The target is a PDZ domain-containing protein from Ixodidae.

Target sequence: MDGRMRVTVRRTKPVLGIAIEGGNNTSQQLPRIISIHDSGAASEAGGLQTGHVILEVQGVSTRRMSHGHVAKMIADAYYGSPGGVSLLVGQGPARPRRQSVMIVDD

Starting minibinder: MSMLEIAKRYYRARARPNADARRFFEENGVSEAAFRAFMRELRRDVARYDRFVRDVREALRREGLPELRPATPIR

This is the structural model for those sequences.
Amino acid sequence: MDGRMRVTVRRTKPVLGIAIEGGNNTSQQLPRIISIHDSGAASEAGGLQTGHVILEVQGVSTRRMSHGHVAKMIADAYYGSPGGVSLLVGQGPARPRRQSVMIVDD
Amino acid sequence: MSMLEIAKRYYRARARPNADARRFFEENGVSEAAFRAFMRELRRDVARYDRFVRDVREALRREGLPELRPATPIR
């Protein structure tokens, strides 16, 4: 199917290691992965890439989720069980908007 | 001034050229550690975090500054 794939990141490490932008309350309505930390569980599991749009978290569509809701749901799923978090991802826009300032970035 | 208001000022200041985080924390009497702890707790409250994001974005728009895209590290 059209570039979508389901990735499960099991809780093998204390750090999930992704950063996301977007959500229904922003101009980037579908959340998008903007970084993957080399030492986190997401990098170890493989399959996720920066630029991926997150279409589902734990089988629930992200279409109606605010930024805060998506962020919390992913964190709660990852830290809530050894099974970790399941994400359905797809290809996103190739280019971010110009002159963006992120609220939280390491 | 509340930590919430300091955080709003931080992101508005960061949108301008020559932003300096250490200078900002020093001038506002806030340790970086306390700021980071506050932001972690803020992000755990979805409604409060979404309101914070909205308030900062509106302030930037009113000031003619670049659009802020919220980004959250999930650790």

All structures and binding outcomes here are computed predictions, with no experimental measurements behind them.

Problem: Does the replacement I74->L, in the binder's strand, affect binding?

Solution: It doesn't appear to; predicted binding is about the same. Binder I74 nestles among target L16, I18, I20, A71, I74 and A75. Leucine keeps all but A75, along with the backbone hydrogen bonds to target G17 and I18, so this greasy pocket seems to accept either shape. The starting design remains the baseline, the best so far.

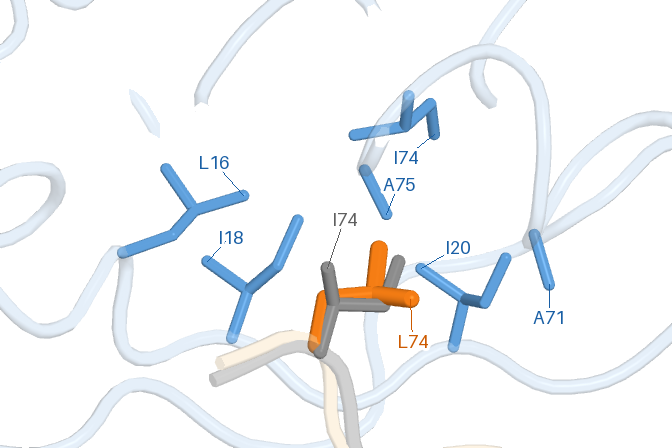
I74->L, with the old side chain in gray, the new one in orange, and target L16, I18, I20, A71, I74 and A75 in blue. In every panel, a dashed line is a polar contact in that particular model; some don't hold up in repeat predictions, and the text doesn't count them.

Problem: Up, down or flat: where does D50->S, in the binder's fourth helix, send binding?

Solution: Far down, in the prediction. Binder D50 hydrogen-bonds to target N25, S66 and the backbone of G68, while the mutant has no reliable bound position. Serine is shorter and uncharged, and probably cannot span that polar site as a carboxylate does.

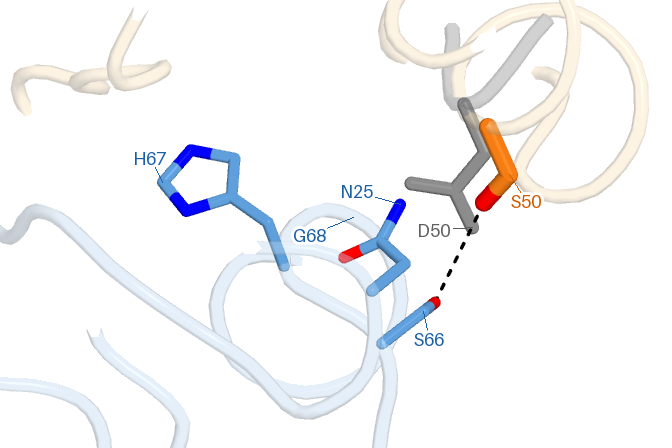
D50->S beside target N25, S66, H67 and G68.

Problem: Do the binder replacements R44->D, V46->N, R57->H and A71->W together damage binding?

Solution: They do; modelled binding suffers badly. In the baseline's helices, R44 grazes target K72, V46 rests against target G68, H69 and K72, and R57 hydrogen-bonds to the backbone of target N25. In the strand, binder A71 touches target E21. The mutant cannot be placed with confidence, and no single replacement can take the blame.

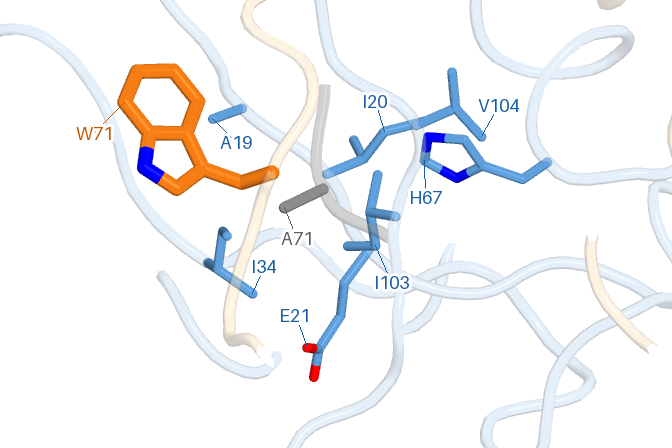
A71->W among target residues including E21, I34, I103 and V104.

Problem: Does combining R14->H, D50->Q, P66->N and T72->F change how the binder holds the target?

Solution: It seems to: predicted binding weakens greatly, and no convincing complex forms. Binder R14 and P66 originally brush target M102 and I103 and rest on target Q99, respectively. Binder T72 hydrogen-bonds to target H67 and the I20 backbone. Losing its hydroxyl or the D50 carboxylate could plausibly hurt, but this mutant cannot separate the effects.

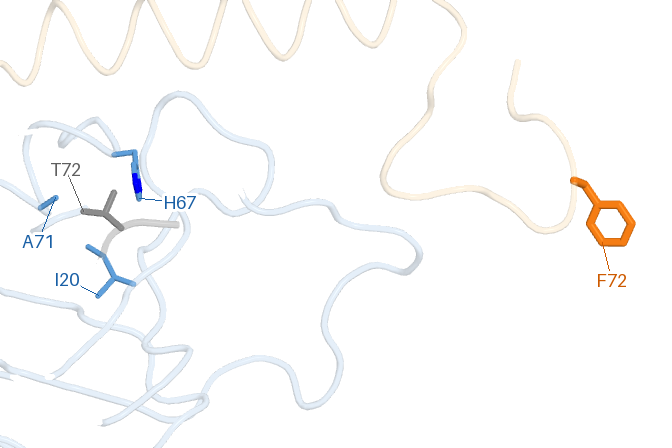
T72->F laid onto the earlier design's pose, with target I20, H67 and A71.

Problem: Is binding up, down or flat with R75->L, at the binder's C terminus?

Solution: Flat, as computed. Leucine keeps the backbone hydrogen bond to target Y79, gives up packing against D106 and adds backbone bonds to L16, G17 and I18. Meanwhile, binder T72 loses its bond to target H67. Gains and losses may cancel, and the baseline keeps arginine.

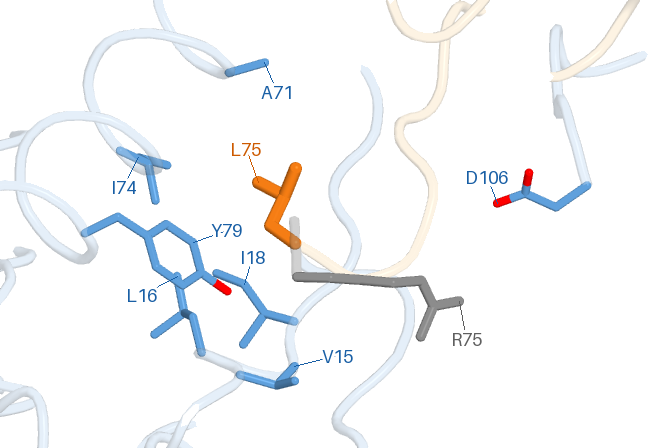
R75->L near target L16, I18, Y79 and D106.

Problem: Does a binder carrying R44->E, D50->L, E67->D and R75->N lose any binding?

Solution: It does; the predicted loss is large, with no trustworthy bound structure. Leucine cannot make the side-chain hydrogen bonds of D50. Shortening binder E67 may also strain its hydrogen bond to target S27 and salt bridge to R97, and the arginines near target K72 and D106 are gone too. Each replacement's share is unknown.

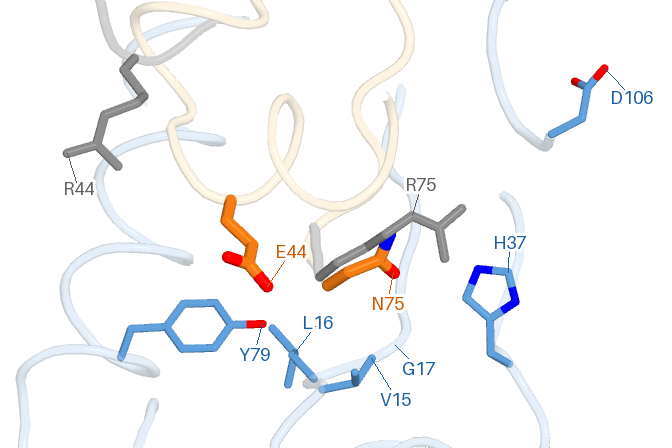
R75->N and R44->E, with target residues including L16, H37, Y79 and D106.

Problem: Does D50->E alone affect the binder's hold on the target?

Solution: It seems to: modelled binding weakens sharply, and the binder's placement becomes uncertain. Glutamate keeps the charge but adds a methylene group. The site formed by target N25, S66 and G68 therefore appears to need aspartate's particular reach, and negative charge is not enough.

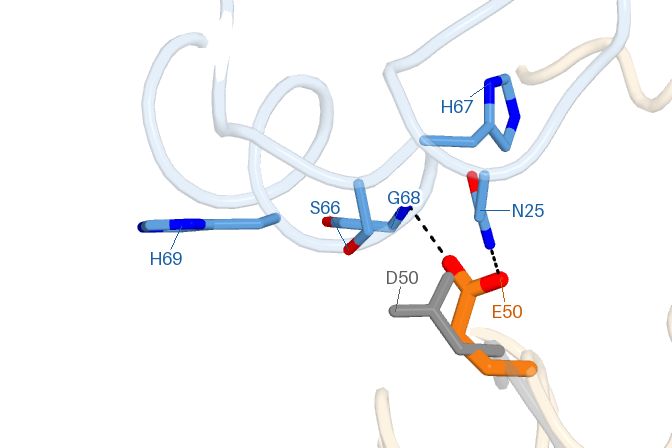
D50->E beside target N25, S66, H67, G68 and H69.

Problem: Up, down or flat: what does P70->V, in the binder's strand, do to binding?

Solution: Up, by prediction. Valine keeps proline's packing against target T26 and H67 and adds a backbone hydrogen bond with G22. Valine suits strands and has the backbone NH that proline lacks, which may help. Elsewhere, binder A15 meets target V101 and binder R43 forms a salt bridge with target D105, though binder D50 loses its bond to target G68. This mutant becomes the baseline.

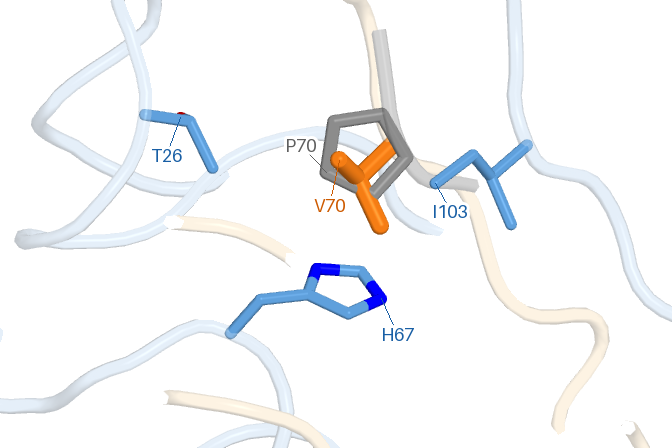
P70->V with target T26, H67 and I103.

Problem: With V70 now in the binder, does D50->E damage binding?

Solution: It does; computed binding suffers severely. In this baseline, D50 sits against target S66 and hydrogen-bonds to it, while the glutamate mutant again yields no dependable complex. The same result in both backgrounds supports the idea that side-chain length matters here.

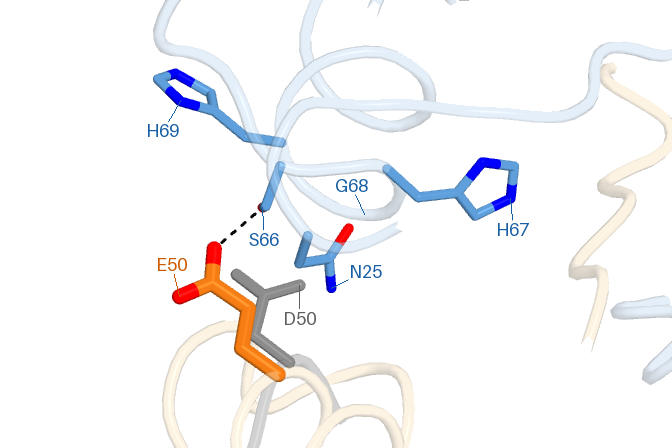
D50->E in the V70 binder, with target N25, S66, H67, G68 and H69.

Problem: Does M39->V, in the binder's third helix, make a difference to binding?

Solution: It seems to: predicted binding weakens. Methionine only skims target I103, and valine only skims target D105. Binder Y11 and L60 even gain packing against target V101, so the contacts do not explain the decline. M39 stays.

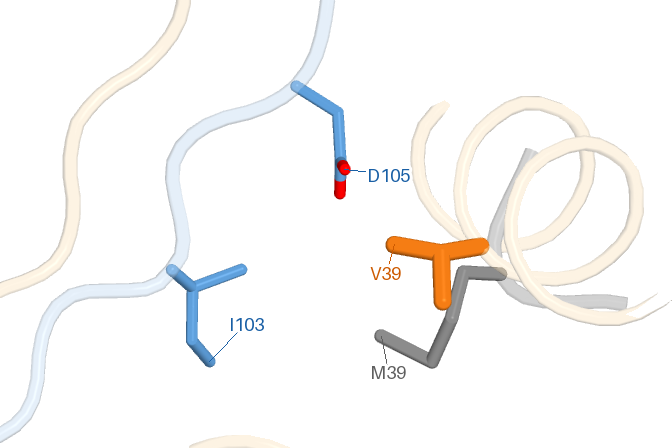
M39->V with target I103 and D105.

Problem: Does P73->V, in the binder's strand, move binding up, move it down or leave it flat?

Solution: Up, in the model. Proline leans on target D105, whereas valine lies only loosely near I18, A19 and D105. The gains come elsewhere: binder T72 meets target D105, and binder D50 hydrogen-bonds to target N25 and G68. Removing another rigid proline may let the strand settle better. V73 joins V70 in the baseline.

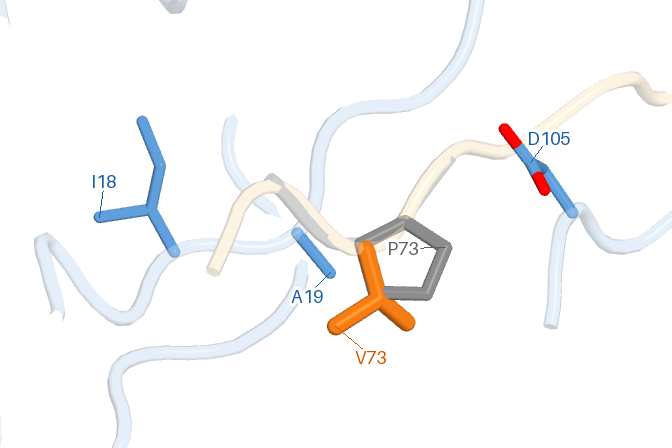
P73->V with target I18, A19 and D105.

Problem: Does A15->N, in the binder's first helix, harm binding?

Solution: It does; binding is expected to suffer. Both residues touch target V101, but the larger, polar amide is probably a poorer partner for that hydrocarbon side chain. Binder D50 also loses contacts with target N25, S66 and G68, hinting at a wider shift. The baseline keeps A15.

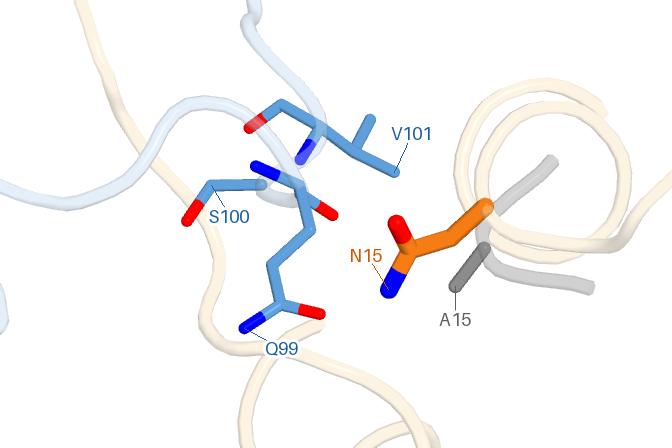
A15->N beside target Q99, S100 and V101.

Problem: Does A71->W by itself, in the binder's strand, affect binding?

Solution: It seems to: predicted binding drops steeply. Alanine touches target E21 and, in this baseline, makes backbone hydrogen bonds with target I103 and D105. Tryptophan adds packing against I34 and M102 but loses those bonds. Its bulky ring probably pries the paired backbones apart, and it is not kept.

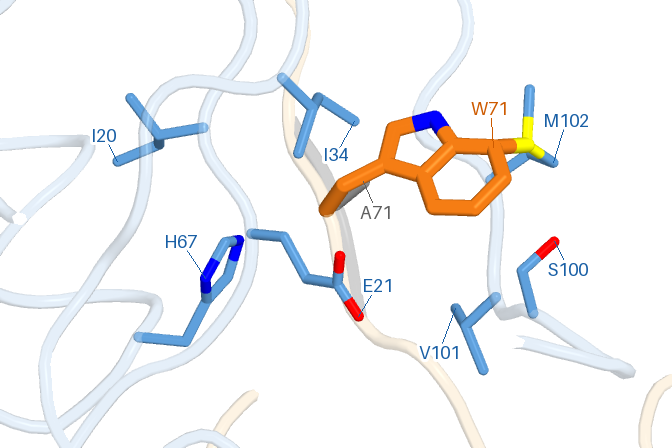
A71->W among target residues including E21, I34 and M102.

Problem: Up, down or flat: how does binding respond to T72->M in the binder's strand?

Solution: Far down, as modelled. Methionine keeps the backbone bond to target I20 and still touches target A71, but merely rests against H67, where threonine makes a hydrogen bond. Neighbouring binder A71 also loses its backbone bond to target D105. A small side chain with a hydroxyl seems to fit best, so T72 stays.

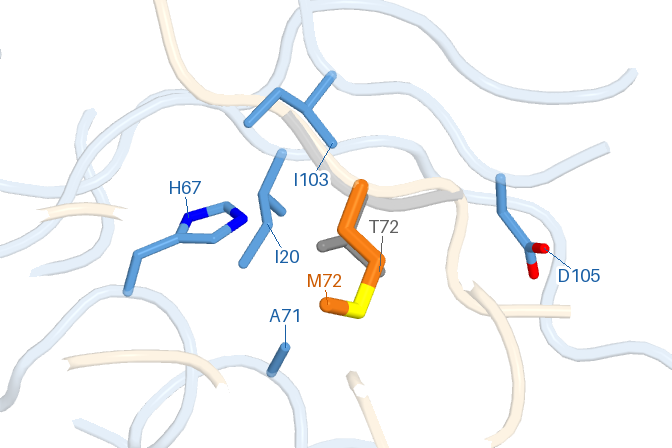
T72->M with target I20, H67, A71, I103 and D105.

Problem: Do the binder replacements L4->A, R14->Q, A21->R and A71->I together damage binding?

Solution: They don't; predicted binding improves. Isoleucine packs against target E21, I34, M102 and V104 while preserving the backbone bonds to I103 and D105 that tryptophan loses. In the binder's helices, positions 4 and 21 make no lasting target contact, and position 14 just grazes target V101 before and after. That makes I71 the likeliest contributor, although no mutant isolates A71->I. All four replacements enter the baseline.

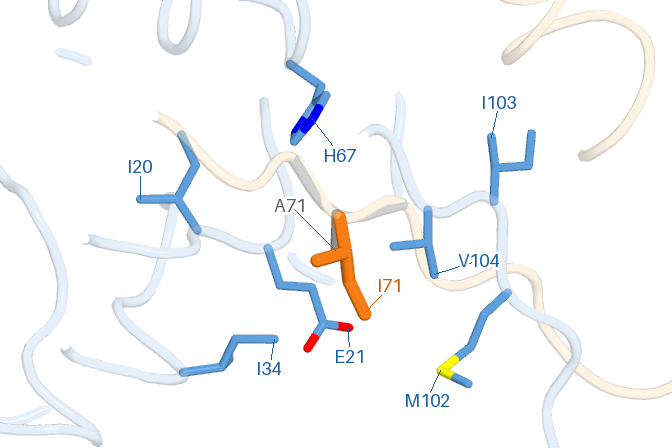
A71->I among target residues including E21, I34, M102 and V104.

Problem: Does I71->K alter how the binder engages the target?

Solution: It seems to: computed binding weakens. Lysine retains the backbone bonds and the packing against target I34 and M102, but loses E21 and V104. No salt bridge to E21 appears despite the opposite charges. A compact, branched hydrophobic residue probably fills this space better, and I71 stays.

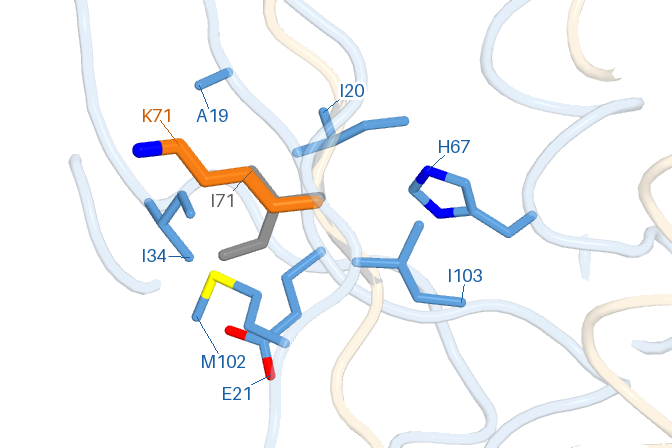
I71->K among target residues including E21, I34, M102 and I103.

Problem: Is binding up, down or flat with V73->K in the binder's strand?

Solution: Down, in the prediction. Binder V73 now makes a backbone hydrogen bond with target D105 and lies against D106. Lysine keeps the bond but loses the packing, and forms no salt bridge with either aspartate. Valine's preference for strands may explain why it outperforms both lysine and proline here. The baseline is unchanged.

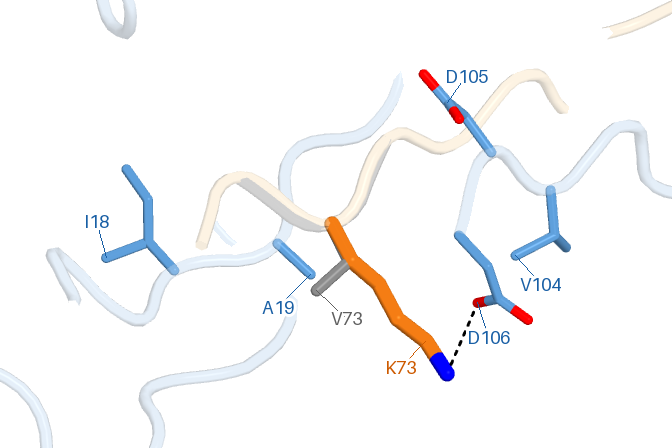
V73->K with target I18, A19, V104, D105 and D106.

The best design overall carries L4->A, R14->Q, A21->R, P70->V, A71->I and P73->V. It is predicted to bind far better than the start, with a confidently modelled interface.

Final sequence: MSMAEIAKRYYRAQARPNADRRRFFEENGVSEAAFRAFMRELRRDVARYDRFVRDVREALRREGLPELRVITVIR

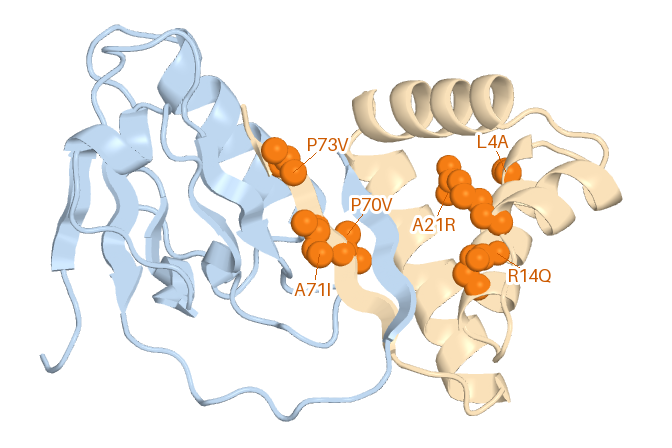
The whole final complex, with the target in pale blue, the binder in pale orange and the side chains that differ from the start as orange spheres.

For this target, the predictions favor a binder strand that hydrogen-bonds to target backbone on both sides: L16, G17, I18, I20 and G22 on one, and V101, I103 and D105 on the other. Along that strand, they prefer compact, branched side chains. Valine beats proline at binder positions 70 and 73, isoleucine fits at 71 beside target I34 and M102, and threonine at 72 offers a hydroxyl to target H67. At binder position 74, either isoleucine or leucine fills the hydrophobic pocket.

On the helices, the predictions favor aspartate at binder position 50, facing target S66 and G68, along with alanine at 15 and methionine at 39. Binder Y11, Y49 and F52 gather around target I103, and binder R43, E67 and R69 form salt bridges, though none of these is tested alone.

The replacements to avoid, by these predictions, are serine or glutamate at binder position 50, tryptophan at 71 and methionine at 72, with smaller penalties for asparagine at 15, valine at 39 and lysine at 71 or 73. An acidic target neighbour does not make lysine a good choice, and extra packing appears to help only when the strand's backbone pairing survives.